The target is a WhiB family transcriptional regulator from Rhodococcus. Its binding site is mostly helical, with nonpolar side chains lying between acidic and basic ones.

Target sequence: MNPENIPSIADHPNFRLASCRQVDPQTADEYWHPQRYNSAVAKMARRICQGCVILDDCRTYALKTLPEHGIWGGLDPHQIEQAAGYGGQGA

The starting design is a 91-residue minibinder: EEELKELIEKKVKEVIEKDPNPEDETLASAFEELMDELPYESEDLQEIGASFLLKVFDLKGPNSEKQIRLLQAISRAVRKVKKRKEERKNQ

Predicted starting complex, target first:
């Protein structure tokens, strides 16, 4: 897969059903783009991601695009880099 | 601090004891009442709100839809408390 063929997760057909999309945009930004990843805010965001209907697709997106900020697929940027570096299947 | 954690726990337990399945707004109002009377400022309120939610989830174990609604309700409550505290500082 090449970068030109990785659409935004916002274009995922079930993106509007994602757990982080069920709250207003300000709340979503505050929780899924926290200032610190070892905070109660970040922990809460990761916990909610575990029940997200597109969890696996969101995580796959993160592993392909390596976002530098935010919580994606229940993972923070450090966790994403570790998973991509060790489990390196292109999905 | 430790005193804040105990106050949060006490408040959450009080609400749940009266109603094992409280409405989202009942929990949000309890949070607002607690935070309005305490001297915490805007930087801490979102983190405290997340800690409040984590205690609720630990004690109740709500389903994914309930978790999302509570996150929204508490985040809105945090914003209300922040606004009231800022208005008092500007008078």
């Amino acid at each position: 897969m090449n970068p030109e063929n990785i659409p935004s997760i916002a274009d995922h057909p079930n993106f509007r059903l994602a757990s982080c999309r069920q709250v207003d945009p300000q709340t979503a930004d505050e929780y899924w783009h926290p200032q610190r990843y070892n905070s109660a805010v970040a922990k809460m965001a990761r916990r909610i991601c575990q029940g997200c209907v597109i969890l696996d697709d969101c995580r796959t997106y993160a592993l392909k695009t390596l976002p530098e900020h935010g919580i994606w697929g229940g993972l923070d940027p450090h966790q994403i880099e570790q998973a991509a570096g060790y489990g390196g299947q292109g999905a | 601090e430790e005193e804040l954690k105990e106050l949060i726990e006490k408040k959450v337990k009080e609400v749940i004891e009266k109603d094992p399945n409280p409405e989202d707004e009942t929990l949000a109002s309890a949070f607002e009442e607690l935070m309005d009377e305490l001297p915490y400022e805007s930087e801490d309120l979102q983190e405290i709100g997340a800690s409040f939610l984590l205690k609720v989830f630990d004690l109740k174990g709500p389903n994914s839809e309930k978790q999302i609604r509570l996150l929204q309700a508490i985040s809105r409550a945090v914003r209300k408390v922040k606004k009231r505290k800022e208005e008092r500082k500007n008078q």

The binder's third helix lies along target Y31, A40, V41, M44 and R47, while its fourth covers target S19, Q22, D24 and T27 and reaches I48. Every substitution below is in the binder. All structures and binding outcomes are computed, and none has been measured in an experiment.

Does R79H qualify as a predicted improvement on the starting design? It doesn't; predicted binding is flat. In the fourth helix, arginine forms salt bridges with target D24 and E30, hydrogen-bonds to T27 and rests against Q26. The shorter, mostly neutral histidine keeps only Q26, so those polar links seem to add little. R79 stays.

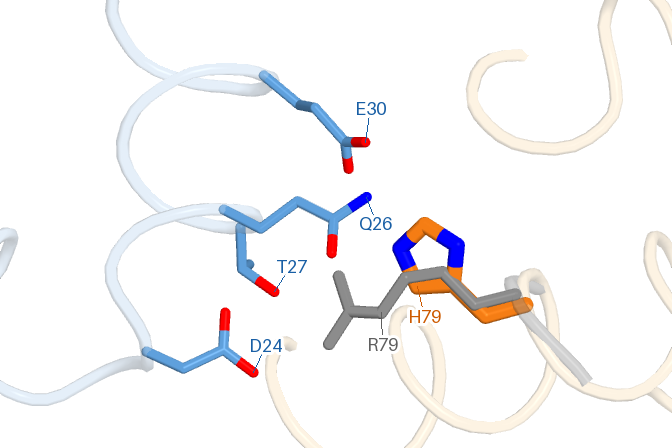
R79H beside target D24, Q26, T27 and E30, with the old side chain gray, the new one orange and the target's residues blue. Here and below, any dashes link polar atoms that lie close in one sampled model; the text goes by what most predictions agree on, which may be fewer bonds.

Is A50M with F57Y predicted to strengthen or weaken binding? It is predicted to weaken it greatly. In the third helix, methionine adds target M44 to alanine's contacts with Y31, A40 and V41, while tyrosine keeps phenylalanine's with M44 and R47. Binder L71 loses target T27 and W32. Extra bulk may shift the helices, though neither substitution is tested alone.

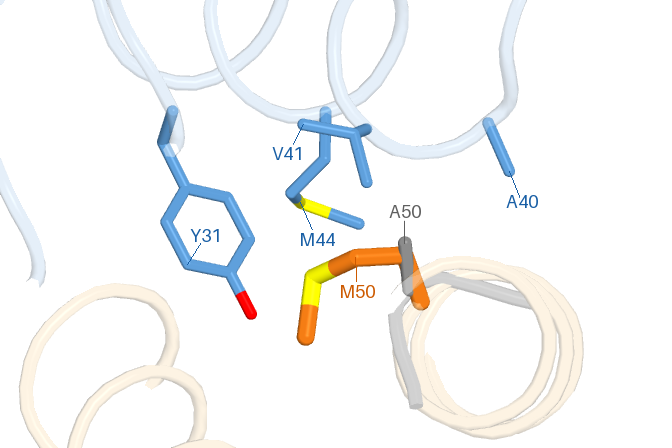
A50M among target Y31, A40, V41 and M44.

If we make A50L and R79Q, do we lose predicted affinity? Yes, it falls sharply. Leucine also reaches target M44, but binder E47 loses a hydrogen bond to the target's V41 backbone, and glutamine at 79 finds no lasting partner. Since histidine at 79 is tolerated, crowding at 50 is the likelier cause.

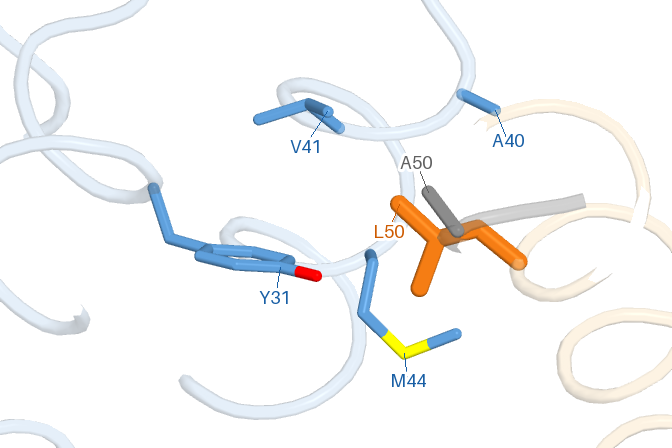
A50L among target Y31, A40, V41 and M44.

Are D58L and S64E likely to make the binder stickier? No, predicted binding is unchanged. Leucine gives up the salt bridge to target R47, which gains a hydrogen bond from binder Q67. Glutamate settles against target G51, which serine only grazes. Gains and losses may cancel, and the starting design remains the best so far.

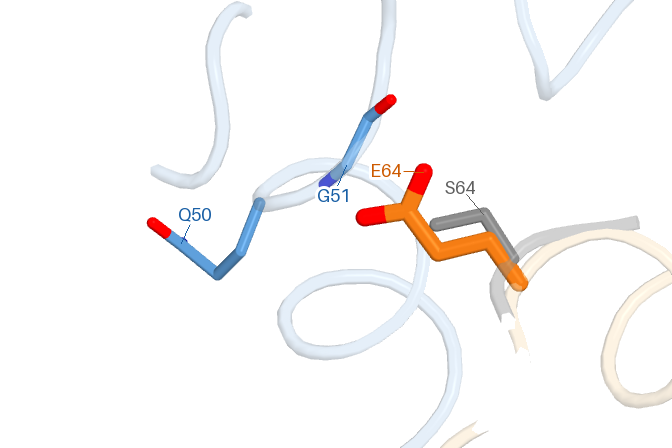
S64E near target Q50 and G51.

Is the E47D and I68S variant predicted to bind more strongly? No, it appears comparable. The shorter aspartate keeps the hydrogen bonds to the target's A40 and V41 backbone but stops packing against S39 and A40. Serine at 68, in the fourth helix, still touches target Q22 and trades packing on S19 for a hydrogen bond to its backbone. Neither is kept.

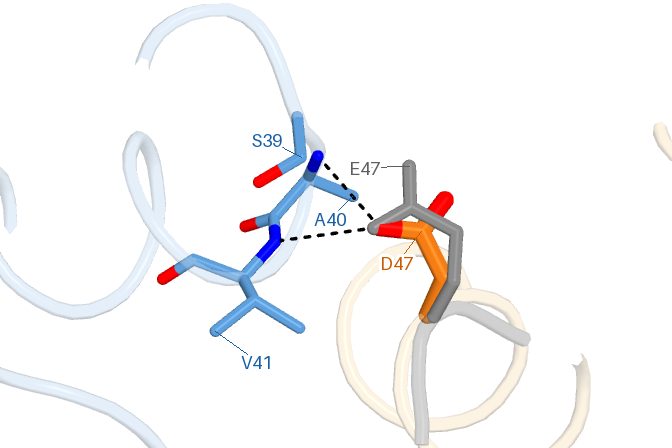
E47D beside target S39, A40 and V41.

Do I16L and Q46M count as a predicted improvement? They do; computed binding goes up. Position 16, in the first helix, stays clear of the target. At 46, in the third, glutamine's hydrogen bonds to target E30 and Y31 give way to methionine packing on E30, Y31 and V41. A flexible nonpolar chain plausibly suits the ring and the valine, though the credit belongs to the pair. Both are carried forward.

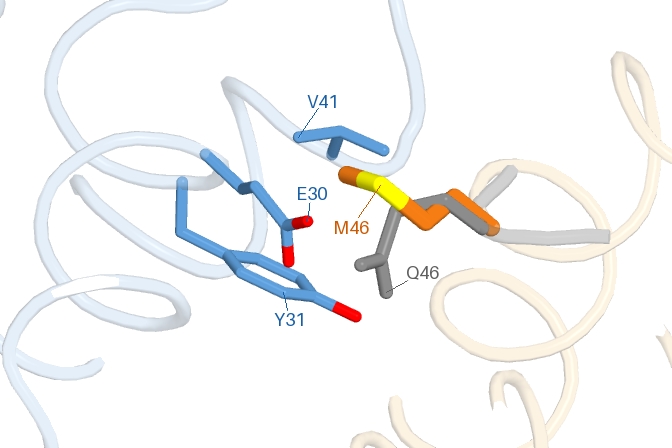
Q46M against target E30, Y31 and V41.

Is E1S predicted to strengthen or weaken binding? It is predicted to strengthen it. Neither residue at the binder's N-terminus holds a contact with the target. A hydrogen bond from binder S75 to target T27, seen in the starting design, returns, but the contacts don't explain how so distant a change helps. E1S joins I16L and Q46M in the best design so far.

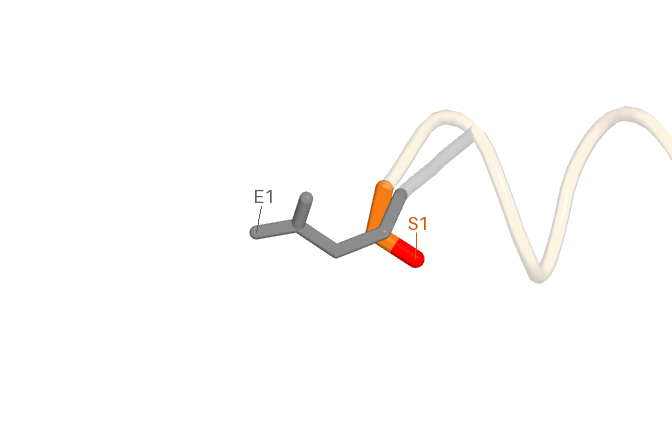
E1S, with no target residue close enough to draw.

Does L53W cost us predicted affinity? Yes, a great deal. Leucine, in the third helix, rests on target M44, and tryptophan extends to R47 and I48 as well. Meanwhile binder F57 loses target M44, and binder Q72 loses its hydrogen bonds to target D24. The large ring probably displaces its neighbors.

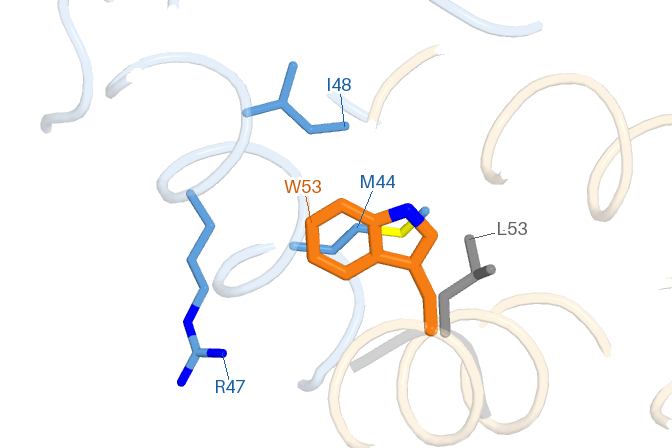
L53W against target M44, R47 and I48.

Are M46N and L53T likely to give a stickier binder? No, it is predicted to be far less sticky. Asparagine only brushes target E30, Y31 and V41, where methionine packs, and threonine still meets target M44. Both are shorter and more polar than what they replace, so either may cover the nonpolar surface less well.

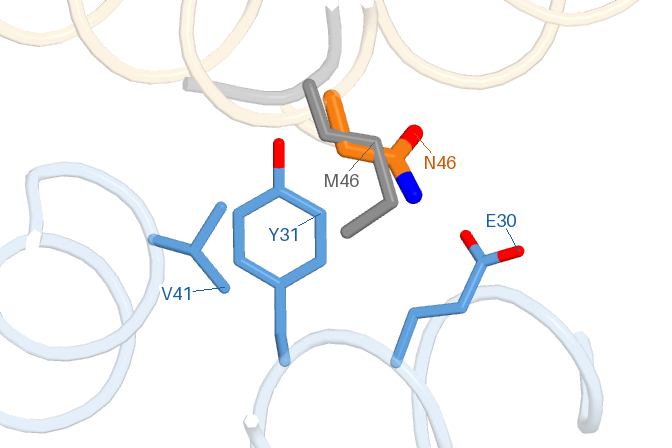
M46N near target E30, Y31 and V41.

Is the I68T and S75N variant predicted to bind more strongly? No, it appears to bind more weakly. Threonine retains isoleucine's contacts with target S19 and Q22. Asparagine keeps serine's hold on target T27 and adds a hydrogen bond to E30. The contacts don't account for the decline, but an added bond evidently guarantees nothing.

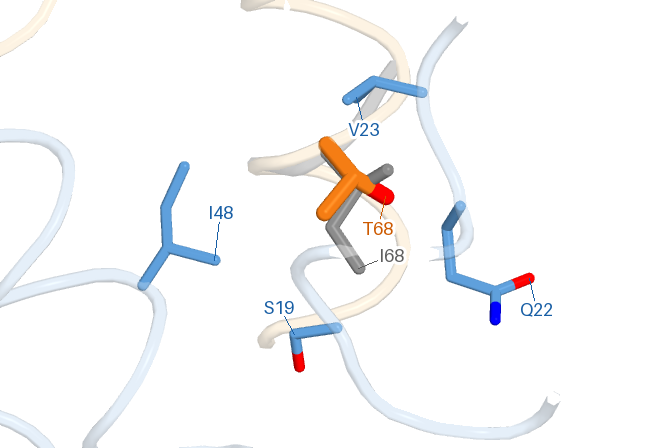
I68T among target S19, Q22, V23 and I48.

Does S64D earn a place by improving predicted binding? It doesn't; predicted binding goes down. Like serine, aspartate only skims target G51. Binder Q67 gains target M44 and R47, but binder L71 loses target W32 and S75 loses its hydrogen bond to target T27. The fourth helix may sit less well. Charge alone is a doubtful explanation, since glutamate here is tolerated alongside D58L.

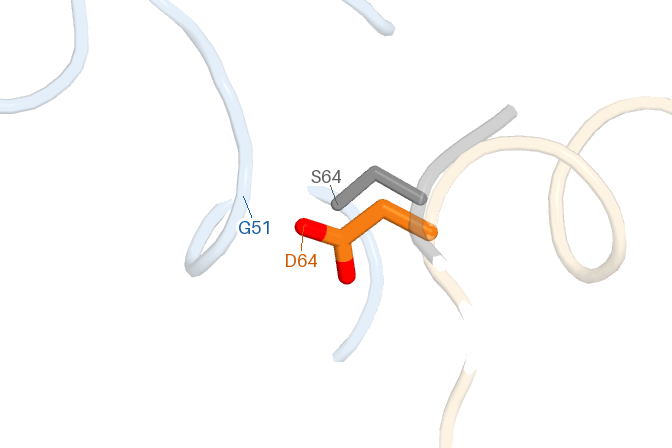
S64D near target G51.

Is I68L predicted to strengthen or weaken binding? It is predicted to weaken it. Leucine keeps target S19 and Q22 and adds I48, while binder S75 loses its hydrogen bond to target T27. Leucine matches isoleucine in size but branches farther from the backbone, which may nudge the helix.

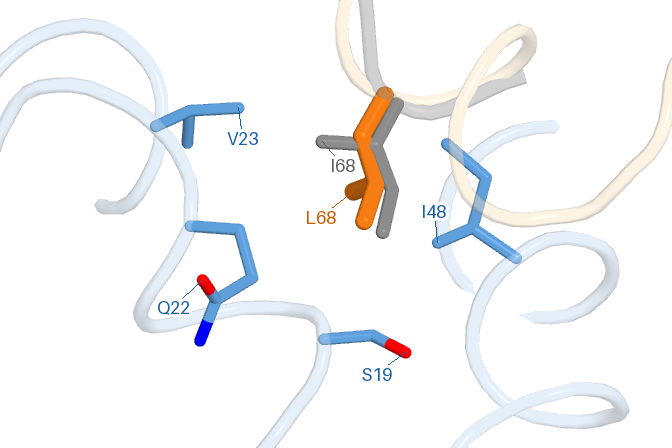
I68L among target S19, Q22, V23 and I48.

If we make S51H and I68T, do we lose predicted affinity? No, it is kept. Histidine, in the third helix, leans on target A40, which serine hardly reaches. Threonine holds target S19 and Q22, and binder S64 gains a hydrogen bond to the target's G51 backbone. This hints that S75N causes the earlier decline with I68T. The best design so far stands.

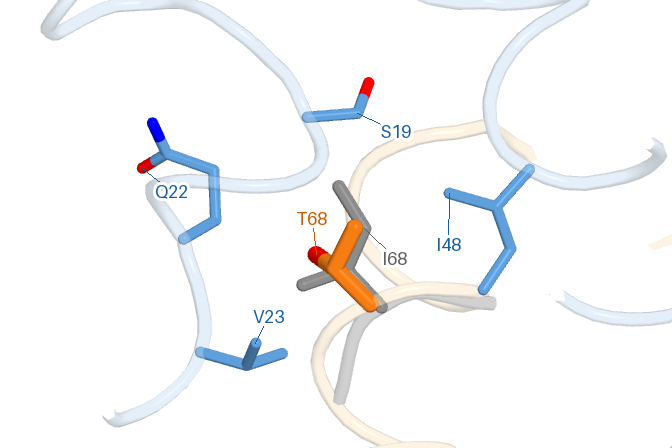
I68T among target S19, Q22, V23 and I48.

Is I68F likely to make the binder stickier? No, the prediction is less sticky. The ring adds target V23 to S19 and Q22, but binder E47 and Q72 lose hydrogen bonds to target V41 and D24, respectively, and binder F57 leaves target R47. Bulk at 68 seems to disturb both contacting helices.

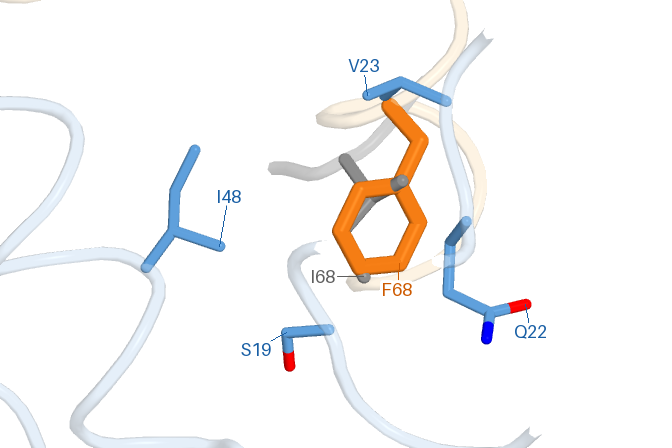
I68F among target S19, Q22, V23 and I48.

Is the L54N and I68T variant predicted to bind more strongly? No, it appears comparable. Leucine, in the third helix, packs on target A40, K43 and M44. Asparagine keeps the last two and hydrogen-bonds to R47 and the A40 backbone, perhaps making up for lost nonpolar contact. Threonine again holds target S19 and Q22. Neither is carried forward.

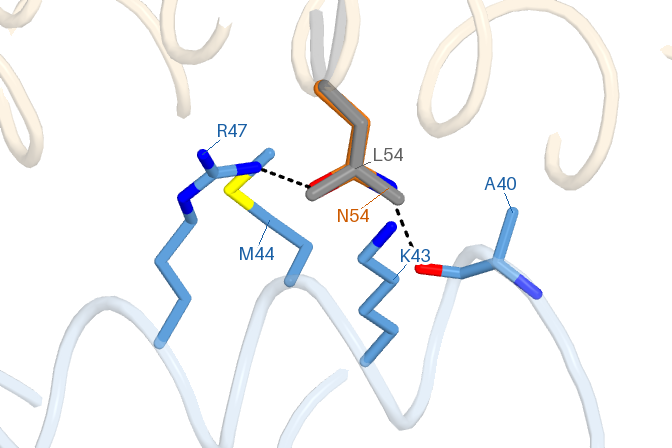
L54N among target A40, K43, M44 and R47.

Does E41P qualify as a predicted gain? It doesn't; computed binding is level. This binder loop position makes no lasting contact with the target as either residue, and the loop apparently accepts proline's rigid backbone. E41 stays.

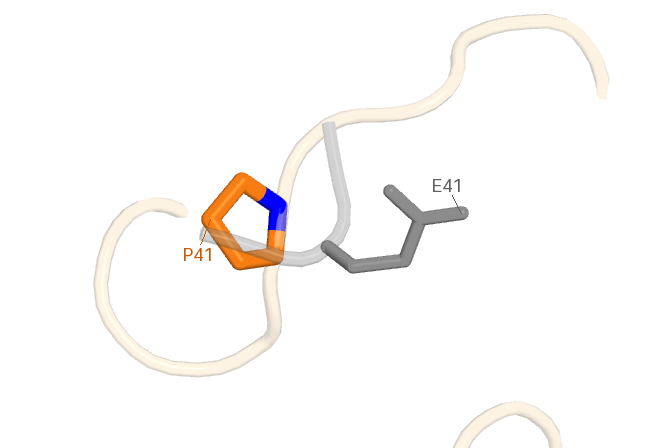
E41P, with no target residue close enough to draw.

Is A50P predicted to strengthen or weaken binding? It is predicted to weaken it severely. Alanine nestles against target A40 and V41, whereas the proline variant cannot be placed reliably on the target. Proline lacks the backbone NH that a helix needs, so it probably distorts the third helix.

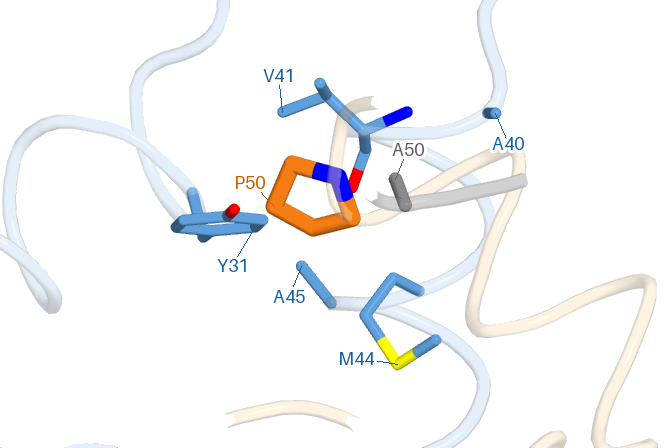
A50P laid onto the earlier design's pose, near target Y31, A40, V41, M44 and A45.

Does S51H on its own cost predicted affinity? No, it holds steady. Histidine again turns a glancing touch on target A40 into packing, with no other contact changing. The position seems to have spare room but little to offer, and serine stays.

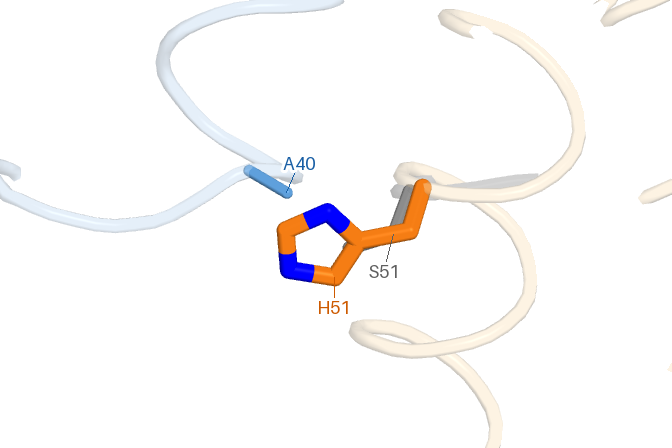
S51H beside target A40.

Are L53Y and S64D likely to make the binder stickier? No, it is predicted to be much less sticky. Tyrosine keeps target M44, and aspartate drifts off target G51. Binder F57 loses target M44, D58 its salt bridge to target R47, and Q72 its bond to the target's D24 backbone. S64D alone does less harm, so the ring probably adds crowding, as tryptophan seems to.

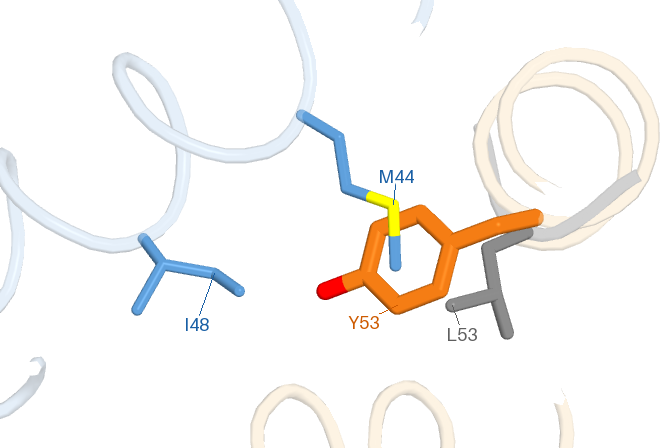
L53Y beside target M44 and I48.

The best design overall carries E1S, I16L and Q46M. It is predicted to bind far better than the starting design, and its interface is modelled with confidence.

Final sequence: SEELKELIEKKVKEVLEKDPNPEDETLASAFEELMDELPYESEDLMEIGASFLLKVFDLKGPNSEKQIRLLQAISRAVRKVKKRKEERKNQ

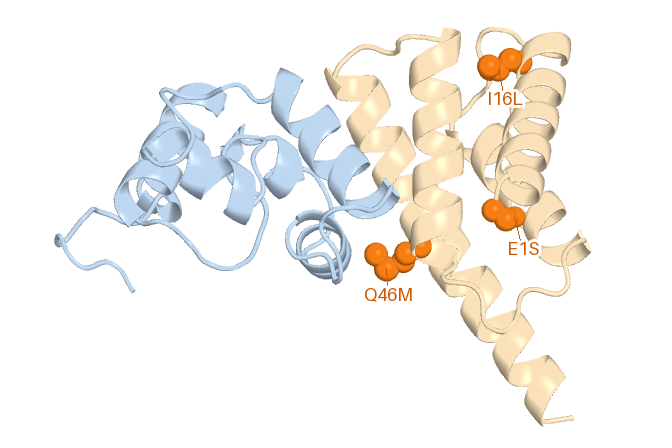
The final complex, with the target pale blue, the binder pale orange and the side chains that differ from the start as orange spheres.

The predictions favor a close fit along the target's nonpolar patch. In the binder's third helix, that means a long, flexible, nonpolar side chain at 46 over target Y31 and V41, a small alanine at 50 against target A40 and V41, and leucine at 53 on target M44. Binder L54 and F57 complete that face, and E47 bonds to the target's backbone. In the fourth helix, they favor keeping L71 on target Y31, W32 and I48, Q72 bonded to target D24, and a small serine at 75 bonded to target T27.

Binder position 68 takes isoleucine, or serine or threonine in some pairings. Positions 47, 51 and 54 also allow some variation, and the salt bridges from D58 and R79 appear replaceable. The predictions argue against proline at 50, aromatic rings at 53, leucine or phenylalanine at 68 and aspartate at 64. On evidence from paired substitutions only, they also discourage bulk at 50, short polar residues at 46 and 53, and asparagine at 75. On this target, they favor preserving the fit of neighboring residues over reaching for an extra contact.